# Designing an antibody Fv against KhpA

The target is RNA-binding protein KhpA from Rubrobacter xylanophilus.

Target sequence: MLRVLVRPLVERPEEVEVSGREEGSRVRLTLRVAEEDMGRVIGRQGRTINAIRKVVKAASVRLGKRVNVEVPD

Starting design, numbered sequentially along each chain: VH: QVQLKESGPGILQPSQTLSLTCSFSGFSRDVNYMRGSWIRQPSGKGLEWLAHILEYDPPRYNPSLKSRLKISKDTSNNQVFLKITSVDTADTATYYCVQRRSRYWGQGTSVTVSS VL: DIVLTQSPGSLAVSLGQRATISCRASESLSEGSFNSLHWYQQKPGQPPKLLIYRASRRASGIPDRFSGSGSRTDFTLTINPVEADDVATYYCQQTLKYPLTFGAGTKLEIK

Folding the sequences together gives this model.
Amino acid sequence: MLRVLVRPLVERPEEVEVSGREEGSRVRLTLRVAEEDMGRVIGRQGRTINAIRKVVKAASVRLGKRVNVEVPD
Amino acid sequence: QVQLKESGPGILQPSQTLSLTCSFSGFSRDVNYMRGSWIRQPSGKGLEWLAHILEYDPPRYNPSLKSRLKISKDTSNNQVFLKITSVDTADTATYYCVQRRSRYWGQGTSVTVSS
Amino acid sequence: DIVLTQSPGSLAVSLGQRATISCRASESLSEGSFNSLHWYQQKPGQPPKLLIYRASRRASGIPDRFSGSGSRTDFTLTINPVEADDVATYYCQQTLKYPLTFGAGTKLEIK
């Protein structure tokens, strides 16, 4: 789902990568994008990435999973 | 044009707290997101990542200094801060502020912890 | 922690020749097509400068005589041809796992 949310926002959707690690009820997702797409994904003052996190968190609640989304520097 | 400037105390004594400020400007409003990193380098030696702070994640710290490091930011003033408590001579280094996936580095601020 | 081993520690290369610097990681730095390995140049008295990101991509303003290659645990920075302005120390860095770590550096000199 994270890849589906992000691909429309970027210039290089082929470079969008999501990796994940599941440990019990916790899931850590790492989102990587092309350098030129960092600003589009993060948004002004982080508003876009925060909105993405909220959507992903809402979708994960029904599965009993705690999901964190990280866009590494 | 993008500018990063570190400021710090220059010289400290052991056991004091090192406080560093990074002020930055010149980023386009279209890419004005707020994160930052600190890296240090002892004279004639290699580079050591200390910490970074992102928009909404908890800060991340180098575990070798974890209990002594505190990173924070002031988004309104485009500033990122680093504190290192209980310094000793091993903390003597040049400290760099780093932005935008390492595309921008300040000139560094020299910190000496004298015994 | 991911350890990055650079080799050689120093090298001397004649002007116009090829310099090759290796960085070997203690575990794979690849996730799909993403390689979380970066190269920096540092001249005396200056901050490091990003040369290559994601193993093979040149940063803005970097001449194409600098190139990077490799995947997983083995990465190479190539400078061809070497010019006098390339006298510096070169570092690799991984950004896959915390703590972020650097190699010990490789000093490049001109014969």
């Amino acid at each position: 789902m994270l890849r589906v949310l992000v691909r429309p926002l970027v210039e290089r959707p082929e470079e969008v990568e999501v990796s994940g690690r599941e440990e019990g009820s916790r899931v850590r997702l790492t989102l990587r994008v092309a350098e030129e797409d960092m600003g589009r994904v993060i948004g002004r003052q982080g508003r876009t990435i925060n909105a993405i996190r909220k959507v992903v968190k809402a979708a994960s609640v029904r599965l009993g999973k705690r999901v964190n989304v990280e866009v590494p520097d | 044009q993008v500018q990063l400037k570190e400021s710090g105390p220059g010289i400290l004594q052991p056991s004091q707290t090192l406080s560093l400020t990074c002020s930055f400007s010149g980023f386009s409003r279209d890419v004005n997101y707020m994160r930052g990193s600190w890296i240090r380098q002892p004279s004639g030696k290699g580079l050591e990542w200390l910490a970074h702070i992102l928009e909404y994640d908890p800060p991340r710290y180098n575990p070798s200094l974890k209990s002594r490091l505190k990173i924070s930011k002031d988004t309104s003033n485009n500033q990122v801060f680093l504190k290192i408590t209980s310094v000793d001579t091993a903390d003597t280094a040049t400290y760099y502020c780093v932005q935008r996936r390492s595309r921008y580095w300040g000139q560094g601020t020299s910190v000496t912890v004298s015994s | 922690d991911i350890v990055l081993t650079q080799s050689p520690g120093s090298l001397a290369v004649s002007l116009g020749q090829r310099a090759t610097i290796s960085c070997r990681a203690s575990e794979s730095l690849s996730e799909g097509s993403f390689n979380s390995l970066h190269w920096y140049q540092q001249k005396p008295g200056q901050p490091p400068k990003l040369l290559i990101y994601r193993a093979s991509r040149r940063a803005s303003g970097i001449p194409d005589r600098f190139s990077g290659s490799g995947s997983r645990t083995d990465f190479t920075l190539t400078i061809n041809p070497v010019e006098a302005d390339d006298v510096a120390t070169y570092y690799c860095q991984q950004t896959l796992k915390y703590p972020l770590t650097f190699g010990a550096g490789t000093k490049l000199e001109i014969k």

All structures and effects on binding are computed estimates, untested by experiment.

## The VH loops and their surroundings

Q: In round 1, is the variant with VH E55D and VL F34Y predicted to bind more tightly than the starting design?

A: Yes, tighter binding is predicted, and it becomes the working design. The shorter VH Asp55 keeps target Ile42 but loses Gly46, while VL Tyr34 lies against target Glu17 and Arg32 as phenylalanine did. Nearby, VH Tyr33 gains a hydrogen bond to target Glu35, and two like-charge pairings disappear. These adjustments may help, but neither change can be credited alone.

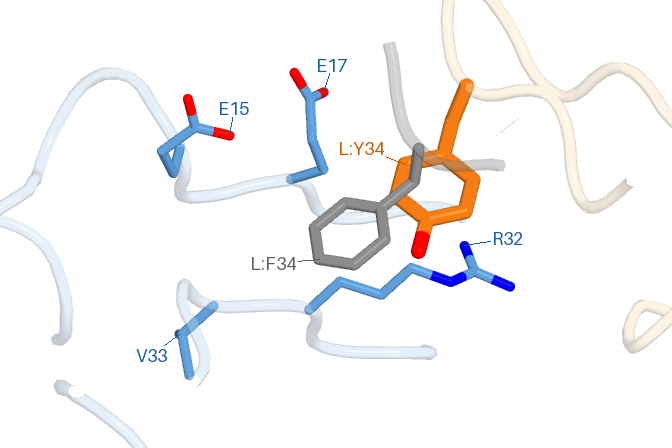
VL F34Y beside target Glu17 and Arg32, with the old side chain gray, the new one orange and target residues blue. Dashes in these pictures mark polar contacts in a single prediction; the text follows the consensus of the predictions, so the two can differ.

Q: What should we expect VH Y56W to do to binding in round 2?

A: Probably strengthen it, so the change is kept. In CDR-H2, tyrosine rested on target Ile42, Gln45 and Gly46. Tryptophan instead covers Met38, Ile42, Ile49 and Val71, and hydrogen-bonds to the Val71 backbone. Its larger ring seems to suit this hydrophobic, largely helical patch.

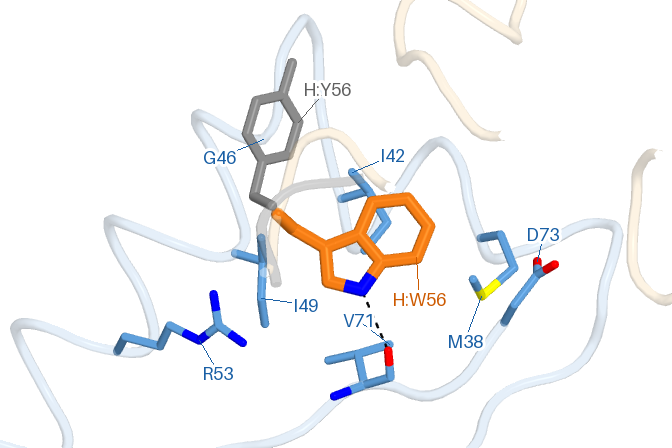
VH Y56W among target Met38, Ile42, Ile49 and Val71.

Q: What is the expected effect of round 3's VH N32Q and VL L100Y?

A: They are expected to diminish binding and are dropped. VH Gln32 still meets target Arg44 but lacks the asparagine's backbone hydrogen bond with Gln45. VL Tyr100 only grazes target Pro72. VH Trp56 also slips off target Met38 and Ile42, which may account for the loss.

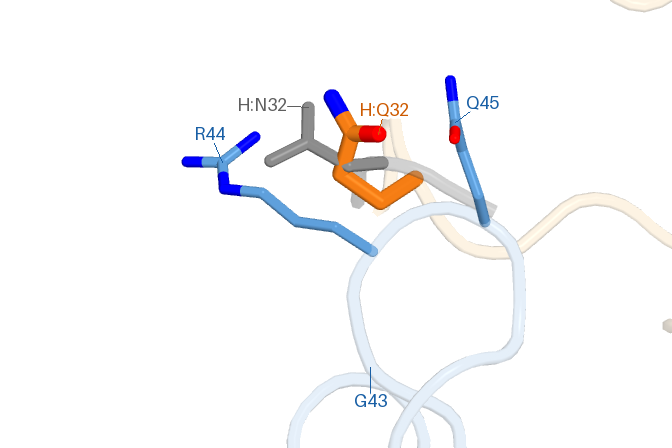
VH N32Q near target Arg44 and Gln45.

Q: Does round 4, with VH Y33I, D57N, R100F and R101A, give tighter predicted binding than the working design?

A: No, predicted binding is much weaker. VH Ala101 gives up arginine's salt bridge to target Glu35, its hydrogen bond to the Val33 backbone and its contact with Met38. VH Asn57 trades a salt bridge with target Arg53 for a hydrogen bond. VH Ile33 holds only target Ile42, and VH Phe100 settles against Glu35. The lost charge pairs are plausible causes.

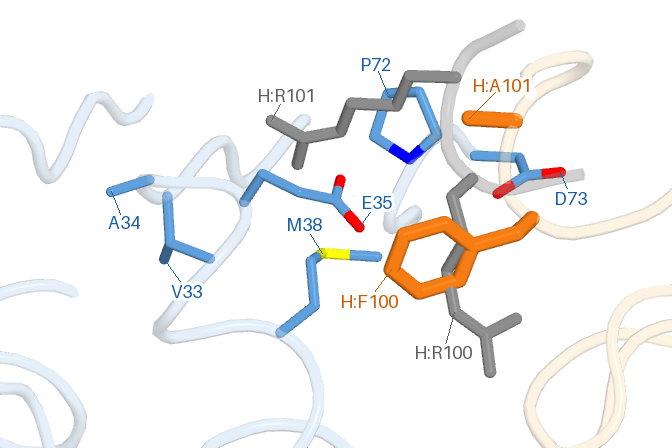
VH R101A and R100F near target Glu35, Met38 and Asp73.

## The strands and the C-terminal tail

Q: What might VH R103G and VL E31D do to binding in round 5?

A: Probably weaken it greatly, and the model finds no reliable binding position. VH Arg103 had rested on target Glu35, while VL Glu31 bonded to Ser19 and formed a salt bridge with Arg32. Glycine has no side chain and aspartate has less reach, so either could be responsible.

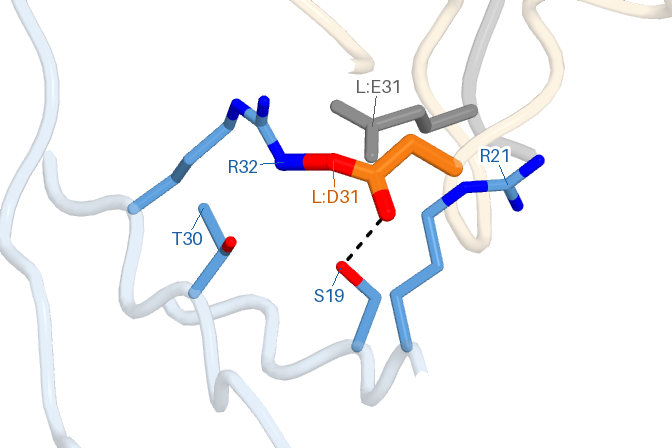
VL E31D near target Ser19 and Arg32.

Q: In round 6, what is the expected effect of VL L100Y alone?

A: It is expected to reduce binding. This CDR-L3 leucine has no lasting target contact, and tyrosine merely brushes target Pro72. The contacts do not explain the decline, but VH N32Q need not have caused round 3's loss.

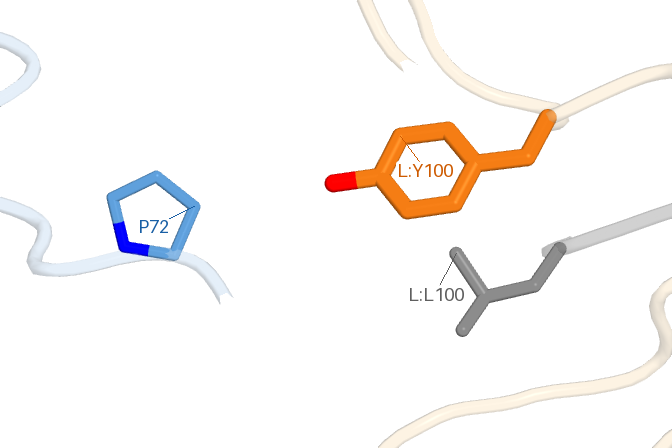
VL L100Y near target Pro72.

Q: Is round 7's variant, with VH S37E and R100L plus VL S33R and K97N, predicted to bind more tightly?

A: No, it is predicted to bind more weakly. VL Arg33 turns a hydrogen bond with target Glu17 into a salt bridge, and VL Asn97 removes a positive charge near target Arg21. However, VL Tyr34 leaves Glu17, VL Arg54 loses its salt bridge to target Glu15, and neither new VH residue holds a contact. A new charge pair may come at its neighbours' expense.

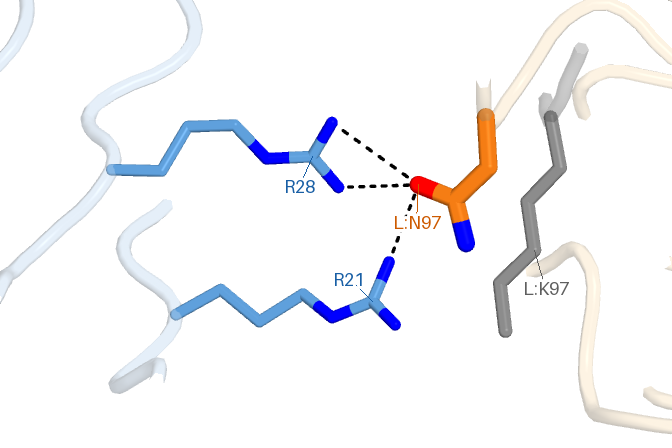
VL K97N near target Arg21 and Arg28.

Q: What, if anything, should VH H52K do to binding in round 8?

A: Probably next to nothing, so histidine stays. Lysine reaches target Asp73, where histidine had no stable contact, and VH Arg100 gains a salt bridge to target Glu35. Meanwhile VH Arg101 loses packing on Glu35 and VL Tyr34 on Glu17, so gains and losses may cancel.

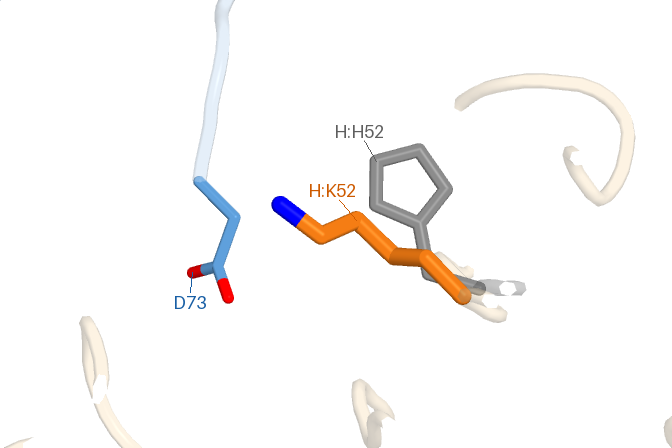
VH H52K beside target Asp73.

Q: What is the expected effect of VH S37Y and R101Y with VL E31D and R54H in round 9?

A: They are expected to diminish binding sharply, leaving no dependable model of the complex. The changes remove the arginines that paired with target Glu35 (VH Arg101) and with Glu15 and Glu17 (VL Arg54). They also shorten target Arg32's partner and add bulk near Asp73. Disturbing so many charge pairs is a likely cause.

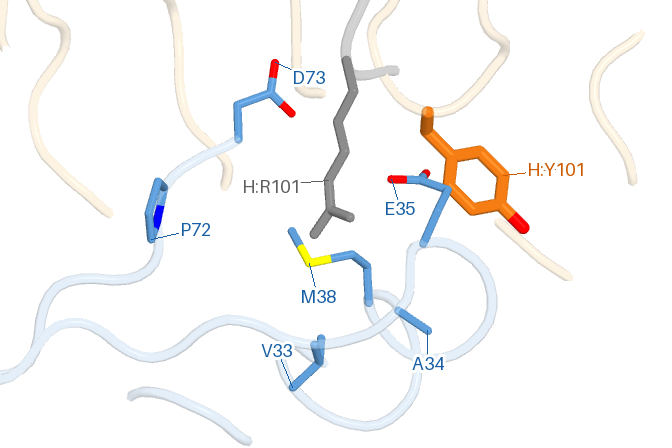
VH R101Y laid onto the earlier design's pose, near target Glu35, Met38 and Asp73.

## Around the helices and target Glu17

Q: Does VH Y33K, in round 10, tighten predicted binding?

A: No, predicted binding is far weaker, with no trustworthy placement on the target. In CDR-H1, tyrosine lay across target Met38, Gly39 and Ile42. That nonpolar surface probably accommodates lysine's charge poorly.

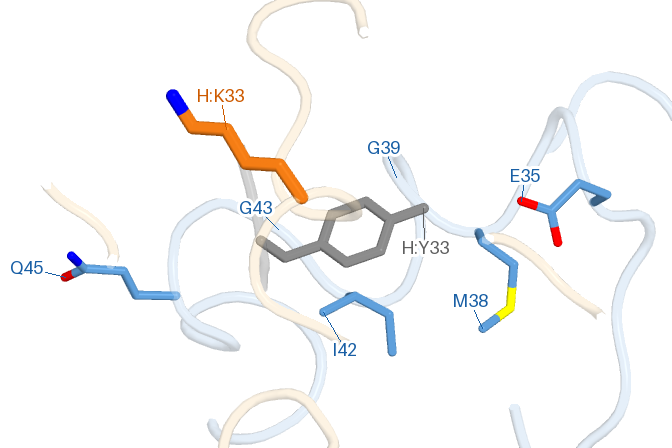
VH Y33K laid onto the earlier design's pose, near target Met38, Gly39 and Ile42.

Q: What would we expect from round 11's VH S37G and R100F with VL S33Q and R54K?

A: Probably much weaker binding. VL Lys54 retains a positive charge but not arginine's salt bridges to target Glu15 and Glu17. VL Gln33 bonds to Glu17 through its own backbone instead of its side chain. Neither new VH residue engages the target, and VH Arg101 loses its hold on target Val33 and Met38. Charge alone may not replace arginine's reach, though no change is isolated here.

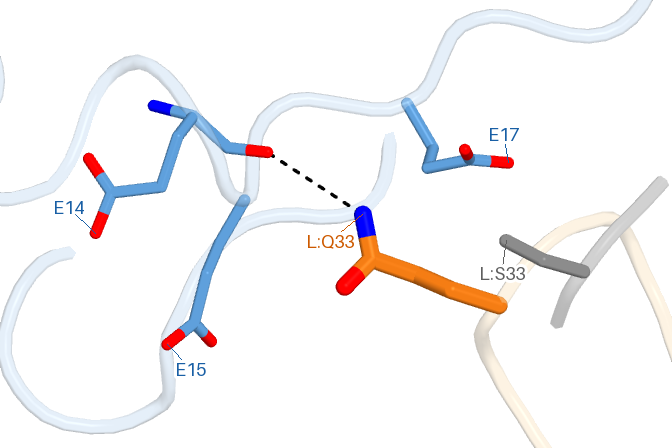
VL S33Q near target Glu15 and Glu17.

Q: What is the expected effect of VH D57E with VL L100Y in round 12?

A: They are expected to have essentially no effect, and the working design stands. VH Glu57 preserves the salt bridge to target Arg53 and also reaches Glu70 and the Val71 backbone. VL Tyr100 makes no lasting contact. Since that tyrosine was unfavorable alone, the longer acid may be compensating.

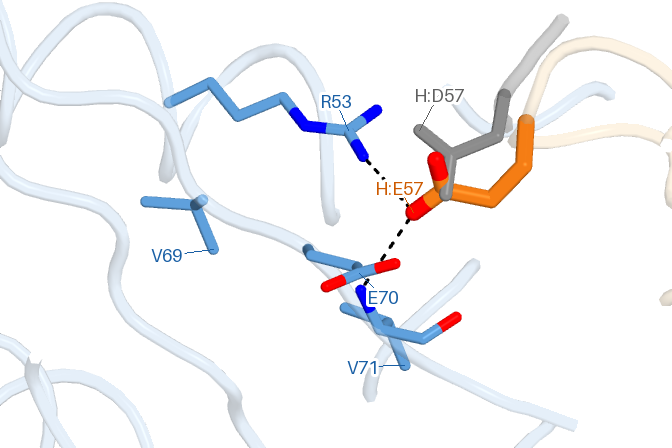
VH D57E near target Arg53, Glu70 and Val71.

## Target Arg32 and the CDR1 loops

Q: Is round 13's VL E31L variant predicted to bind more tightly than the working design?

A: No, it is predicted to bind far more weakly and cannot be placed with confidence. Leucine can form neither glutamate's hydrogen bond to target Ser19 nor its salt bridge to Arg32. This CDR-L1 position appears to need a polar group.

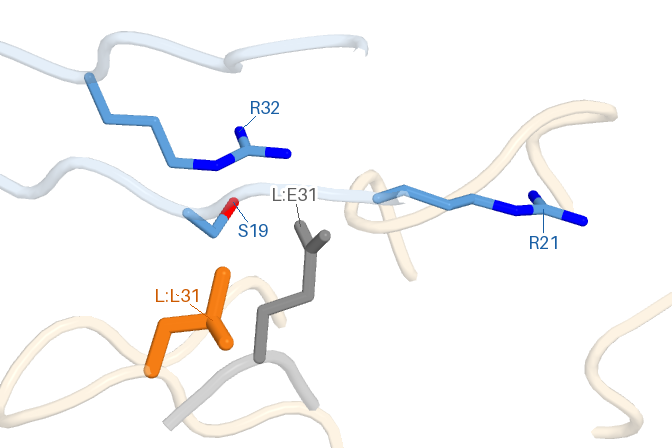
VL E31L near target Ser19 and Arg32.

Q: What should VH V31D, Y33V and L54M with VL S36D do to binding in round 14?

A: Probably strengthen it, and all four are carried forward. VL Asp36 forms a salt bridge with target Arg32, which serine only skimmed. VH Val33 keeps target Ile42, suggesting that an aromatic ring is not essential there. VH Asp31 grazes target Gly39. VH Met54 loses leucine's contact with target Asp73, but VH His52 and Arg35 gain contacts there. The new salt bridge may contribute, though the credit is shared.

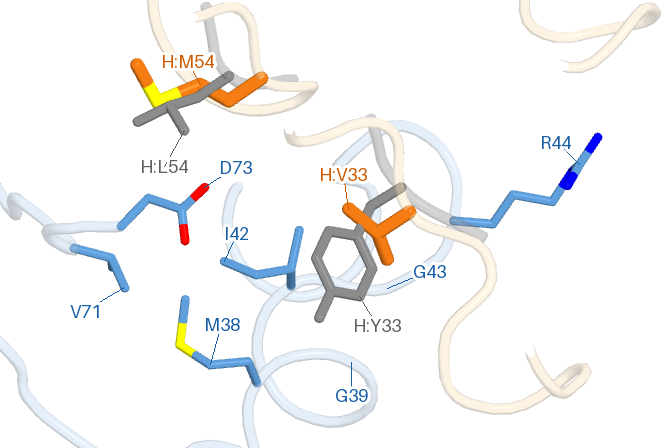
VH Y33V and L54M near target Met38, Ile42 and Asp73.

Q: What is the expected effect of VH N32F and VL E31Q in round 15?

A: They are expected to enhance binding, and both are kept. VL Gln31 replaces the salt bridge to target Arg32 with a hydrogen bond and loses Ser19. With VL Asp36 now supplying the charge, a neutral polar group may suffice. VH Phe32, like asparagine, only brushes target Arg44, while VL Tyr34 gains packing and a hydrogen bond at target Val33. The two changes' contributions cannot be separated.

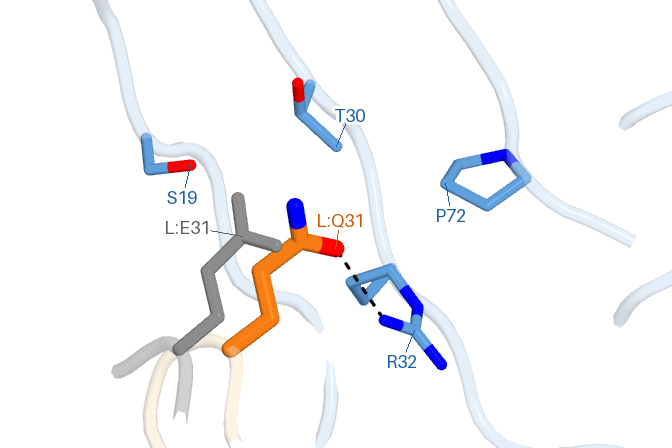
VL E31Q near target Ser19 and Arg32.

## What KhpA wants from a binder

The best design combines rounds 1, 2, 14 and 15. It is predicted to bind far better than the starting design, with moderate confidence in the modelled interface.

Final design: VH: QVQLKESGPGILQPSQTLSLTCSFSGFSRDDFVMRGSWIRQPSGKGLEWLAHIMDWDPPRYNPSLKSRLKISKDTSNNQVFLKITSVDTADTATYYCVQRRSRYWGQGTSVTVSS VL: DIVLTQSPGSLAVSLGQRATISCRASESLSQGSYNDLHWYQQKPGQPPKLLIYRASRRASGIPDRFSGSGSRTDFTLTINPVEADDVATYYCQQTLKYPLTFGAGTKLEIK

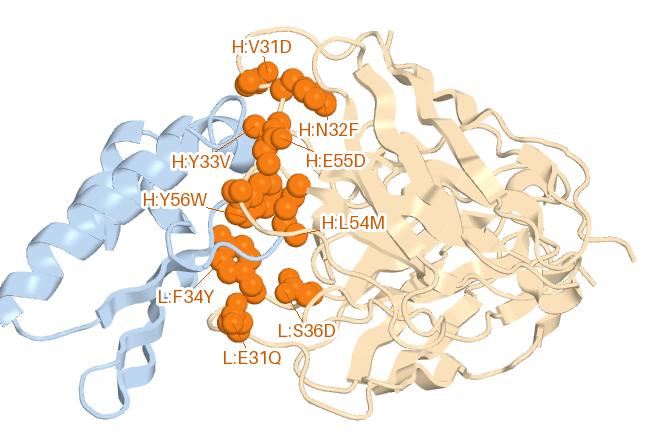
The final complex, with the target pale blue, the binder pale orange and side chains that differ from the start as orange spheres.

The predictions favor nonpolar cover for target Met38, Ile42 and Ile49, with tryptophan at VH 56 and an uncharged residue such as valine at VH 33. Around that patch they favor complementary charges: VH Arg35 and Arg101 toward target Glu35 and Asp73, an acid at VH 57 toward Arg53, and VL Arg57 toward Glu15.

On the strands, the favored design meets target Arg32 with VL Asp36 and polar VL Gln31, and target Glu17 with VL Ser33 and Tyr34.

The clearest things to avoid are lysine at VH 33, leucine at VL 31 and, on its own, tyrosine at VL 100. Shortening VL 31 to aspartate or replacing VH Arg101, VH Arg103 or VL Arg54 is also disfavored, though each was tried only alongside other changes.